# Antibody Fv substitutions against a DUF3253 protein

The target is a DUF3253 domain-containing protein from leotiomyceta fungi, possibly a single domain of it.

Target sequence: MEEPRDILYSHLSNLLNTREYPKTICPSEVARALSRSDLDLLHAESWRDTMPSIRELVWAMRDAGEVEILQKGEVLENDVGLEQIKGPIRARKTQP

Starting antibody Fv: VH: EVQLVQSGAEVKKPGESLKISCKASGYKFTAYLIGWVRQMPGKGLEWMGIISSGLGTTRYSPSFQGQVTISADKSISTAYLQWSSLKASDTAMYYCARLYILRLYFDYWGQGTLVTVSS VL: DIQMTQSPSSLSASVGDRVTITCQASQDIRKNLNWYQQKPGKAPKLLIYDASTLQTGVPSRFSGSGSGTDFTLTISSLQPEDIATYYCQQTKPHSPSTFGQGTKVEIK

This is the structural model for those sequences.
Amino acid sequence: MEEPRDILYSHLSNLLNTREYPKTICPSEVARALSRSDLDLLHAESWRDTMPSIRELVWAMRDAGEVEILQKGEVLENDVGLEQIKGPIRARKTQP
Amino acid sequence: EVQLVQSGAEVKKPGESLKISCKASGYKFTAYLIGWVRQMPGKGLEWMGIISSGLGTTRYSPSFQGQVTISADKSISTAYLQWSSLKASDTAMYYCARLYILRLYFDYWGQGTLVTVSS
Amino acid sequence: DIQMTQSPSSLSASVGDRVTITCQASQDIRKNLNWYQQKPGKAPKLLIYDASTLQTGVPSRFSGSGSGTDFTLTISSLQPEDIATYYCQQTKPHSPSTFGQGTKVEIK
């Protein structure tokens, strides 16, 4: 049985893997890529309902060193938390 | 049921290379990270580093950066820890463990691989 | 790097005793602290995460508290099967994780 978080993490990981550095992704790209089947498993009526969970996951991935988060073209400092941010963000895989 | 099964014990000489494995089952391998933890004989746990099974990104403890290589092969749900040239001080038990990214805890552990390096 | 100091290094207590183990971080880690139990000859086992949240299947006699730099693992009534070494682990975001040096618990 697939956990709801596994669905989001897999979509997010796949999109991050296919986006060539230094290009970024928007969290909403992950949400809009979810199938109806995915949304049903997530108990979501629309892709917008998944946005808070995706943002939380992006921050966890940054905290683990997997991605960097950008706002207005600038990489956010490592100590900036999700609760401190207003407005759109973008993400990309960290480079080795 | 989640399982991490590690490769068997190794007896090596200094200067030899080694690659030990950690095969995962019972969960979506690409949805979690794998970490490696060293425990020298009679000593405590040491966090060595982690790999994202899905992204392939790694992070190392400063003490282990450049000393080991962590890798994964998602087609066979397996993570690896590798040395290019072993030292006697590498003698230890090595654990792999599954890391839950939202809380950064190790919830399932492998049985350990004992590596003995002696002349 | 964030250093974790556990106290005591070892202790001996009777069945039924209340046991307290402390862990101190070299800097503020908020609630980013986990506790593990390692019985002799076995792999570690997660007991508590986020300083105070009990992992599924862990007996309720185990509890964790603290935030910032000072953390406590408590065993309210020590049982024979609790003979083990206990480790704290800091998980401050965007930092390499570290373990405390461990606390060995024995029955006297």
């Amino acid at each position: 049985m697939e956990e709801p978080r596994d669905i989001l993490y897999s979509h997010l990981s796949n999109l991050l893997n296919t986006r060539e550095y230094p290009k970024t992704i928007c969290p909403s790209e992950v949400a809009r890529a979810l199938s109806r089947s995915d949304l049903d498993l997530l108990h979501a009526e629309s892709w917008r309902d998944t946005m808070p969970s995706i943002r939380e996951l992006v921050w966890a991935m940054r905290d683990a060193g997997e991605v960097e988060i950008l706002q207005k073209g600038e990489v956010l400092e490592n100590d900036v938390g999700l609760e401190q941010i207003k407005g759109p963000i973008r993400a990309r895989k960290t480079q080795p | 049921e989640v399982q991490l099964v590690q490769s068997g014990a190794e007896v090596k000489k200094p200067g030899e290379s080694l690659k030990i494995s950690c095969k995962a089952s019972g969960y979506k391998f690409t949805a979690y990270l794998i970490g490696w933890v060293r425990q020298m004989p009679g000593k405590g746990l040491e966090w060595m580093g982690i790999i994202s099974s899905g992204l392939g990104t790694t992070r190392y403890s400063p003490s282990f950066q450049g000393q080991v290589t962590i890798s994964a092969d998602k087609s066979i749900s397996t993570a690896y820890l590798q040395w290019s040239s072993l030292k006697a001080s590498d003698t230890a038990m090595y654990y792999c463990a599954r890391l839950y990214i939202l809380r950064l805890y190790f919830d399932y552990w492998g049985q350990g691989t004992l590596v003995t390096v002696s002349s | 790097d964030i250093q974790m100091t556990q106290s005591p290094s070892s202790l001996s207590a009777s069945v039924g005793d209340r046991v307290t183990i402390t862990c101190q971080a070299s800097q503020d880690i908020r609630k980013n602290l986990n506790w593990y139990q390692q019985k002799p000859g076995k792999a570690p086992k997660l007991l508590i995460y986020d300083a105070s949240t009990l992992q599924t299947g862990v007996p309720s006699r185990f509890s964790g508290s603290g935030s910032g730099t000072d953390f406590t693992l408590t065993i309210s009534s020590l049982q024979p099967e609790d003979i083990a070494t206990y480790y704290c682990q800091q998980t401050k975001p965007h930092s390499p994780s570290t373990f405390g040096q461990g606390t060995k618990v024995e029955i006297k």

The site spans the target's N-terminus, helical stretches from Arg5 to Asn17 and Glu56 to Ala64, and nearby loop and strand residues including Glu66, Asn78 and Lys93. Binder residues are labelled VH or VL, and unlabelled ones belong to the target. Numbering is sequential along each chain rather than following an antibody scheme.

Every structure and binding outcome here is computed, with nothing measured. Each trial modifies, and is compared with, the template: the best design so far.

## Trial 1: VH His for Ser52, Asn for Arg103

With histidine in place of VH Ser52 and asparagine in place of VH Arg103, the target is predicted to find this Fv a far looser partner. The CDR-H2 serine hydrogen-bonds to Tyr9 and Glu66, while the CDR-H3 arginine only grazes Glu56. The variant has no reliable pose. A ring may crowd the serine's space, but the two effects cannot be separated.

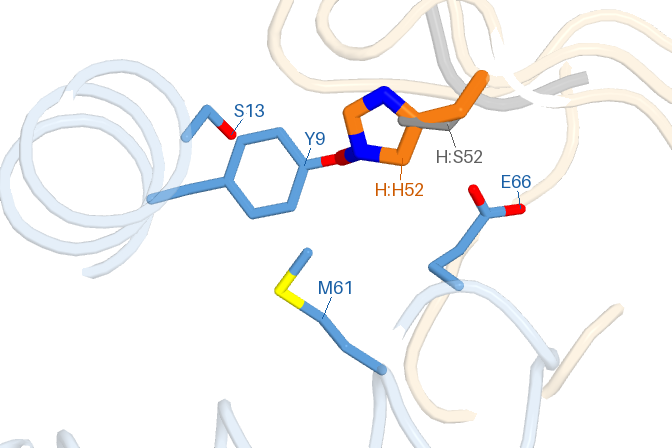
Histidine in place of VH Ser52 near Tyr9 and Glu66, with the old side chain gray, the new one orange and target residues blue. In every panel, a dashed line is a polar contact in that particular model; the description keeps to bonds found in a majority of the models.

## Trial 2: VH Leu for Tyr32, Asn for Leu55

Leucine in place of VH Tyr32, with asparagine in place of VH Leu55, severely compromises predicted affinity. The CDR-H1 tyrosine only brushes Arg5 and Asp6, whereas VH Leu55 lies against Ser13, Leu16, Met61, Glu66 and Lys93. No dependable complex emerges. A polar amide plausibly suits that partly hydrophobic patch poorly, though either substitution could be responsible.

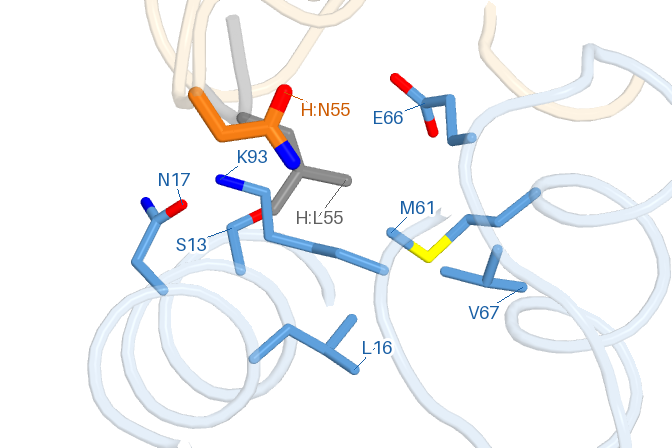
Asparagine in place of VH Leu55, overlaid on the template's pose near Leu16, Met61 and Lys93.

## Trial 3: VH Ala for Gly54, Val for Ile101

Alanine in place of VH Gly54 and valine in place of VH Ile101: likely a better binder than the template. The alanine keeps glycine's backbone hydrogen bond to Asn17. The valine still meets Tyr9, Ala60 and Met61 but leaves Ala64, which VH Leu104 now touches. VH Leu55 loses its Met61 contact and its backbone bond to Lys93. These contacts do not explain the gain, though alanine may stiffen CDR-H2. Both substitutions enter the template.

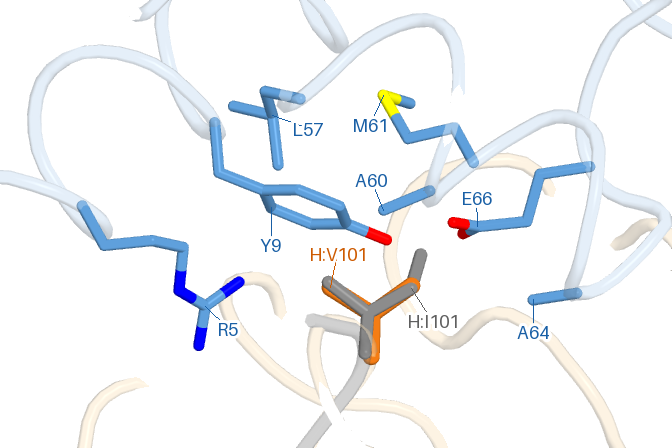
Valine in place of VH Ile101, with Tyr9, Ala60, Met61 and Ala64.

## Trial 4: VH Thr for Ala54, Arg for Thr57

With threonine in place of VH Ala54 and arginine in place of VH Thr57, predicted affinity is diminished. The new threonine touches Ser13 and Asn17 but loses the backbone bond to Asn17. The arginine extends the old Thr94 contact to Lys93 and Pro96 and bonds to the Thr94 backbone, yet brings positive charge close to Lys93. Repulsion or the lost bond may outweigh the added packing.

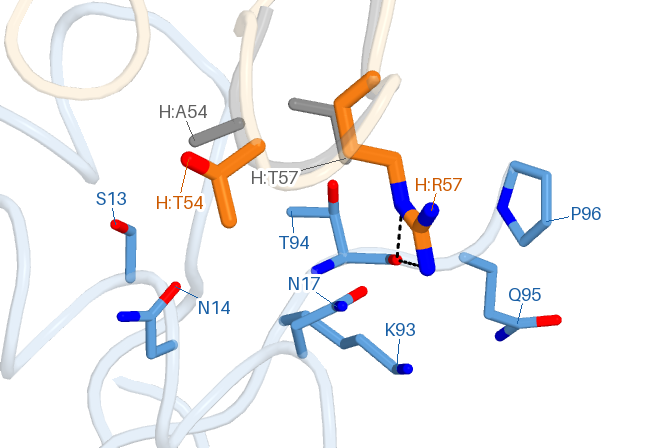
Threonine in place of VH Ala54 and arginine in place of VH Thr57, near Ser13, Asn17, Lys93 and Thr94.

## Trial 5: VH Asp for Thr57, VL Pro for His94

Aspartate in place of VH Thr57, with proline in place of VL His94, is likely very detrimental to binding. The threonine rests on Thr94. The CDR-L3 histidine contacts Asp63 and Asn78, hydrogen-bonding to Asn78 and, backbone to backbone, to Asp63. The variant cannot be placed with confidence. Proline lacks both a backbone NH and a polar side chain, which may matter, but the aspartate could also contribute.

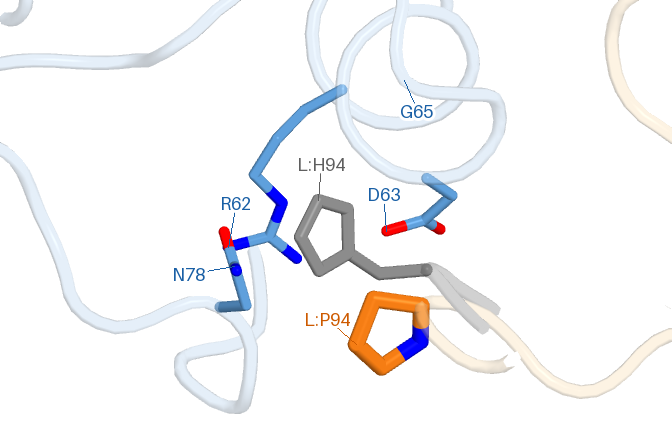
Proline in place of VL His94, overlaid on the template's pose near Asp63 and Asn78.

## Trial 6: VL Phe for His94

The bottom line on phenylalanine in place of VL His94 is much poorer predicted binding. This substitution alone leaves the pose uncertain. Phenylalanine keeps a ring but cannot hydrogen-bond through it, suggesting that the surface around Asp63 and Asn78 needs histidine's polarity or smaller size.

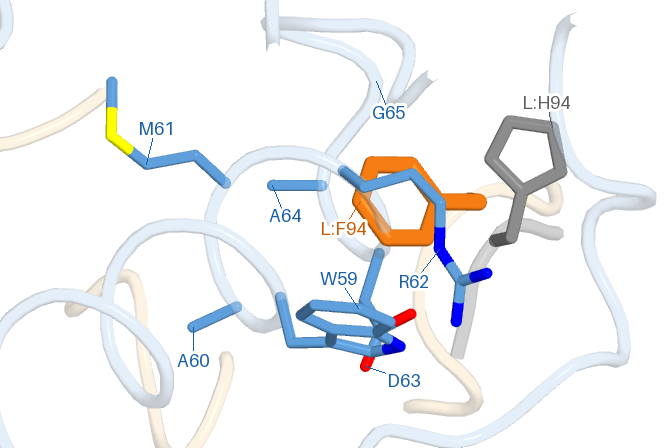
Phenylalanine in place of VL His94, overlaid on the template's pose near Arg62 and Asp63.

## Trial 7: VH Ser for Thr57, VL Phe for His94

If serine in place of VH Thr57 accompanies phenylalanine in place of VL His94, the Fv is expected to be a much looser partner. Again no trustworthy pose forms. The phenylalanine suffices for such a loss, so this says little about trimming the side chain that rests on Thr94.

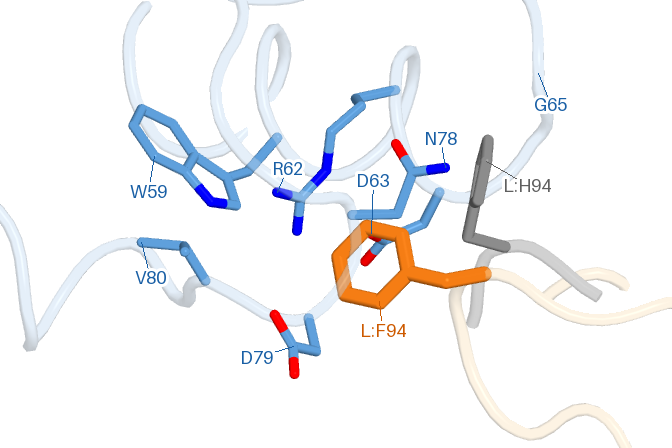
Phenylalanine in place of VL His94, overlaid on the template's pose near Asp63 and Asn78.

## Trial 8: VH Thr for Ser52

Threonine in place of VH Ser52 sharply compromises predicted affinity. The serine sits against Glu66 and hydrogen-bonds to it, while the variant has no settled binding mode. Since threonine keeps the hydroxyl, its extra methyl probably crowds the site or disturbs the loop.

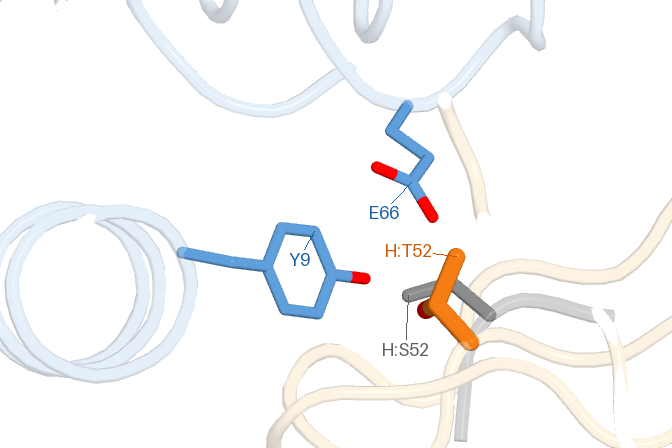
Threonine in place of VH Ser52, with Tyr9 and Glu66.

## Trial 9: VH Val for Ala54

Valine in place of VH Ala54: likely a poorer binder than the template. Valine touches Ser13 but gives up the backbone bond to Asn17. VH Leu55 shifts from Ser13 to Asn17, and VL His94 loses its backbone bond to Asp63. Threonine also lost the Asn17 bond here, so branched side chains seem to displace the loop.

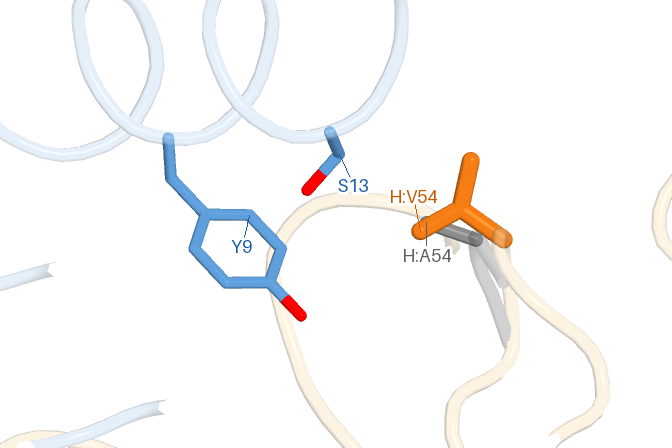
Valine in place of VH Ala54, with Tyr9 and Ser13.

## Trial 10: VH Trp for Ser52, Ser for Leu102

With tryptophan in place of VH Ser52 and serine in place of VH Leu102, predicted affinity is greatly diminished. The substitutions remove the hydroxyl that bonds to Glu66 and the leucine lying against Arg5 and Leu57, and no reliable pose remains. Tryptophan is probably too bulky where even threonine is not tolerated, though lost leucine packing may contribute.

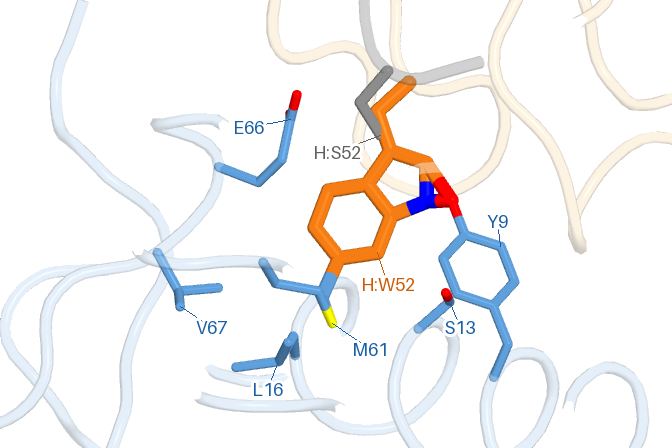
Tryptophan in place of VH Ser52, with Tyr9, Met61 and Glu66.

## Trial 11: VH Asn for Lys28

Asparagine in place of VH Lys28 is likely neutral for binding. The CDR-H1 lysine forms a salt bridge with Glu2 and a hydrogen bond to Ser10, whereas asparagine merely skims Asp6 and Ser10. A bridge to the probably mobile N-terminus may be worth little. The template keeps lysine.

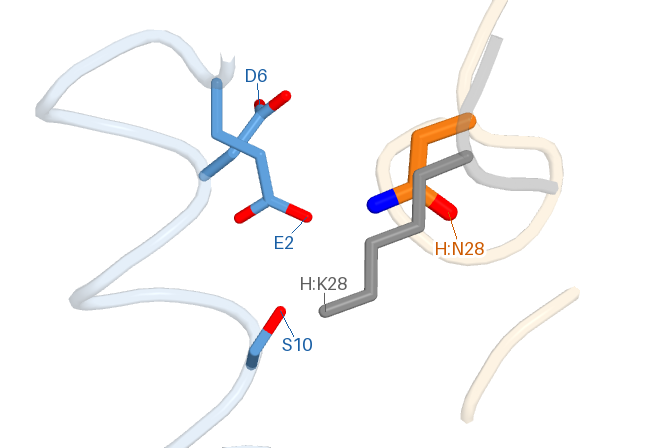
Asparagine in place of VH Lys28, with Glu2, Asp6 and Ser10.

## Trial 12: VH Phe for Leu33, Tyr for Leu102

For phenylalanine in place of VH Leu33 and tyrosine in place of VH Leu102, the bottom line is far poorer predicted binding. The first leucine contacts Glu66, and the second Arg5 and Leu57. The variant's placement is uncertain. Either ring could be too large for its space.

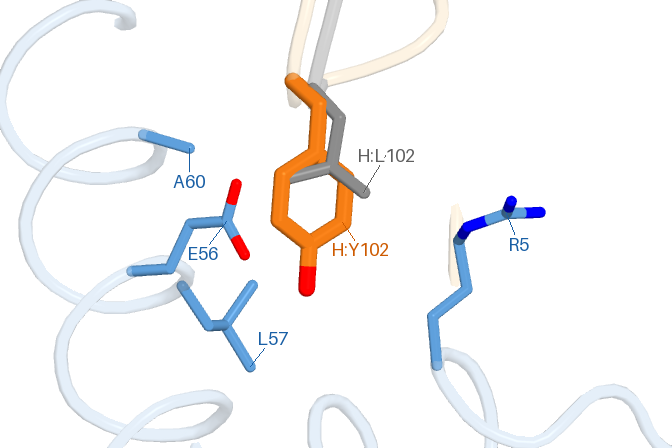
Tyrosine in place of VH Leu102, with Arg5, Glu56, Leu57 and Ala60.

## Trial 13: VH Phe for Leu55

With phenylalanine in place of VH Leu55, the target is predicted to find the Fv a tighter partner. The ring keeps leucine's contacts with Ser13, Leu16, Glu66 and Lys93 and adds Asn17 and Met61, apparently filling the patch better. Elsewhere, VH Tyr32 engages Arg5 and Asp6, while VH Ala31 loses its backbone bond to Arg5 and VH Leu104 leaves Ala64. Phenylalanine joins the template.

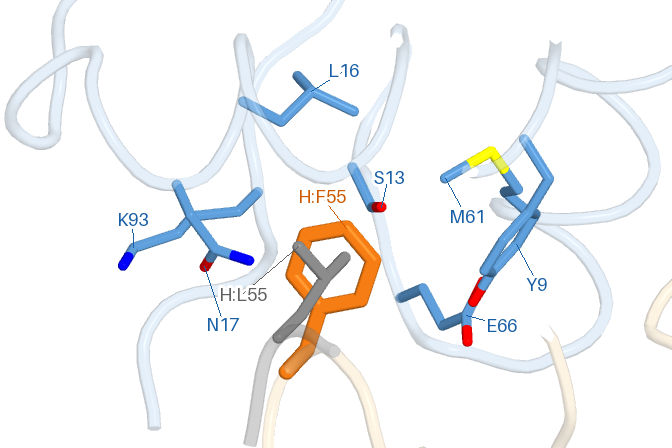
Phenylalanine in place of VH Leu55, with Leu16, Asn17, Met61 and Lys93.

## Trial 14: VH His for Tyr100

Histidine in place of VH Tyr100 compromises predicted affinity. The CDR-H3 tyrosine lies against Arg5 and hydrogen-bonds to its backbone. Histidine, probably too short to do either, only grazes Asp6. VH Arg103 also ends up near the like-charged Arg5.

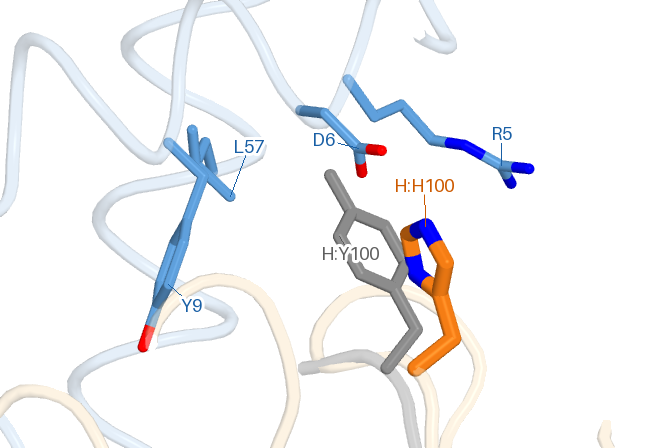
Histidine in place of VH Tyr100, with Arg5, Asp6 and Tyr9.

## Trial 15: VH His for Tyr32

Histidine in place of VH Tyr32: likely on par with the template. It preserves the hydrogen bonds to Arg5 and Asp6, which may compensate for reduced packing on Arg5. That arginine loses both a salt bridge with VH Asp107 and an unfavorable approach to VH Arg98. Tyrosine stays.

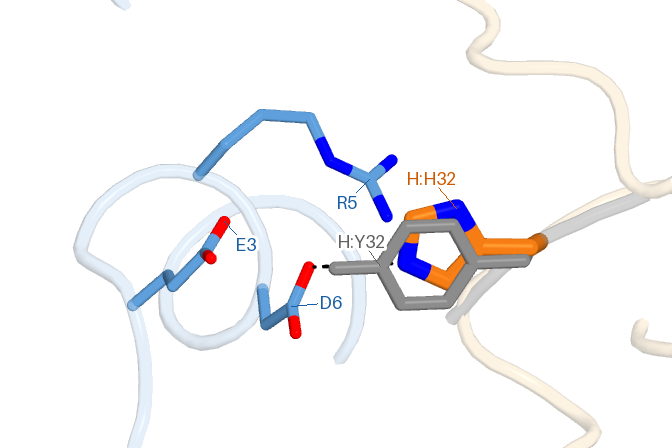
Histidine in place of VH Tyr32, with Glu3, Arg5 and Asp6.

## Trial 16: VH Thr for Leu102

With threonine in place of VH Leu102, predicted affinity is diminished. In this template leucine contacts Glu56, while threonine meets Leu57 and Ala60 instead. Arg5 loses its packing with VH Tyr32 and its bridge to VH Asp107, and lies near VH Arg103. The smaller, more polar residue may let CDR-H3 settle less favorably.

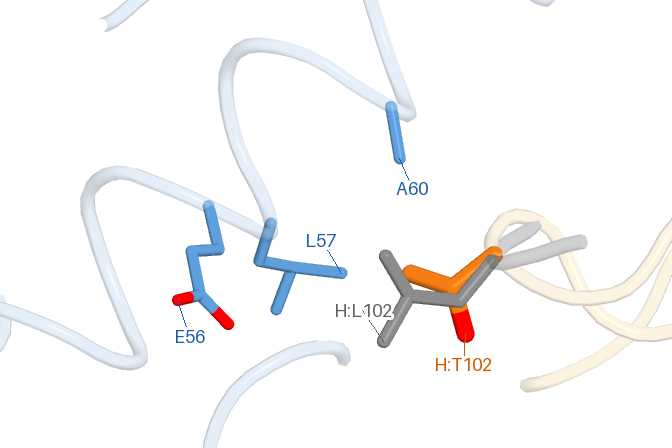
Threonine in place of VH Leu102, with Glu56, Leu57 and Ala60.

## Trial 17: VH Lys for Leu104

Lysine in place of VH Leu104 is likely beneficial for binding. The leucine hardly reaches Ala64, whereas lysine forms a salt bridge with Asp63, a plausible source of the gain. VH Thr57 and VH Arg59 add hydrogen bonds to the backbones of Gly65 and Arg62, respectively, although VL His94 loses some contacts. Lysine is carried forward.

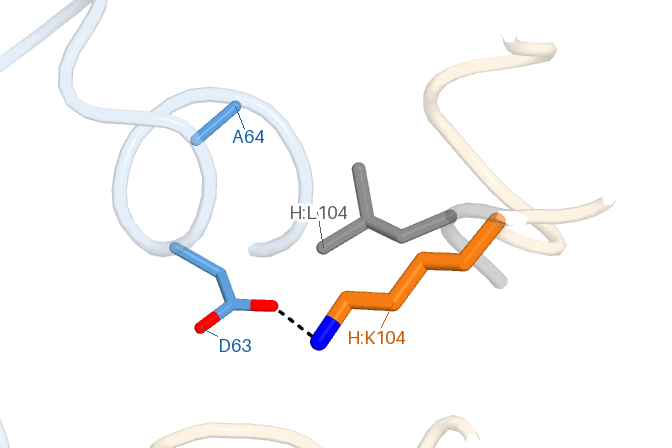
Lysine in place of VH Leu104, with Asp63 and Ala64.

## Trial 18: VH Arg for Tyr32, Leu for Arg59

The bottom line on arginine in place of VH Tyr32 and leucine in place of VH Arg59 is essentially unchanged predicted binding. The new arginine trades tyrosine's hydrogen bond and packing at Asp6 for salt bridges with Glu3 and Asp6, but approaches Arg5. Leucine forfeits the bonds to the Arg62 and Asp63 backbones, and VH Lys104 loses its bridge. Gains and losses may cancel, and neither substitution is kept.

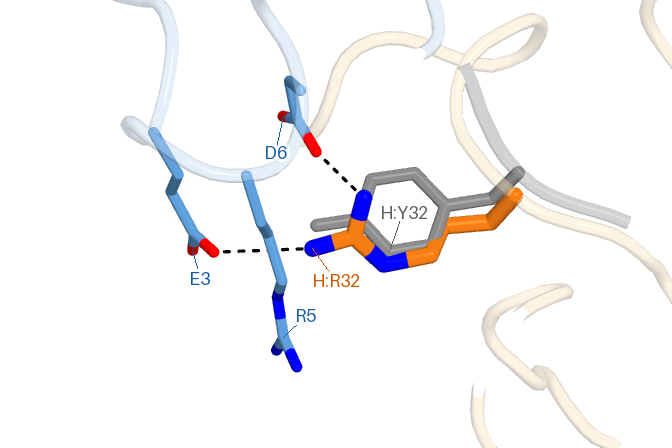
Arginine in place of VH Tyr32, with Glu3, Arg5 and Asp6.

## The resulting design

The best design comes from trial 17 and carries VH Ala54, VH Phe55, VH Val101 and VH Lys104. Its interface is confidently modelled, and it is predicted to bind far better than the starting Fv.

Final sequence: VH: EVQLVQSGAEVKKPGESLKISCKASGYKFTAYLIGWVRQMPGKGLEWMGIISSAFGTTRYSPSFQGQVTISADKSISTAYLQWSSLKASDTAMYYCARLYVLRKYFDYWGQGTLVTVSS VL: DIQMTQSPSSLSASVGDRVTITCQASQDIRKNLNWYQQKPGKAPKLLIYDASTLQTGVPSRFSGSGSGTDFTLTISSLQPEDIATYYCQQTKPHSPSTFGQGTKVEIK

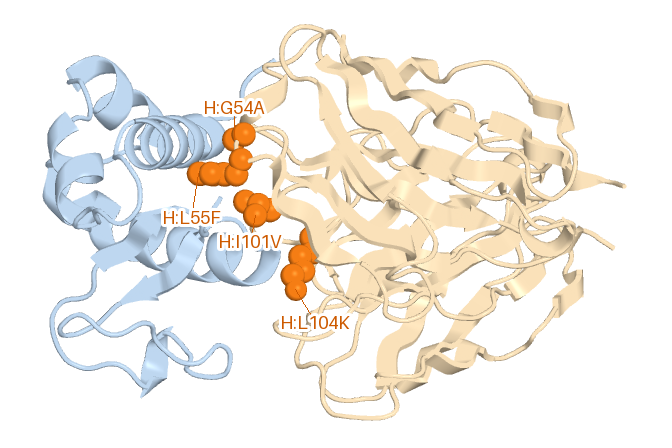
The final complex, with the target pale blue, the binder pale orange and side chains that differ from the start as orange spheres.

## What this target wants from a binder

The predictions favor hydrophobic packing framed by polar contacts. Phenylalanine at VH 55 covers the Leu16 and Met61 patch, with valine at VH 101 against Tyr9, Ala60 and Met61 and leucine at VH 102 beside Glu56. Small residues suit VH 52, where serine bonds to Glu66, and VH 54, where alanine preserves the backbone bond to Asn17. Tyrosine at VH 100 supports Arg5, while lysine at VH 104 and histidine at VL 94 suit the polar surface around Asp63. VH 28 accepts asparagine, and VH 32 accepts histidine.

The models disfavor enlarging VH Ser52, branching at VH 54, shortening VH Tyr100, threonine at VH 102 and phenylalanine at VL 94. Positive charge near Lys93 or Arg5 also warrants caution, although no trial isolates its effect.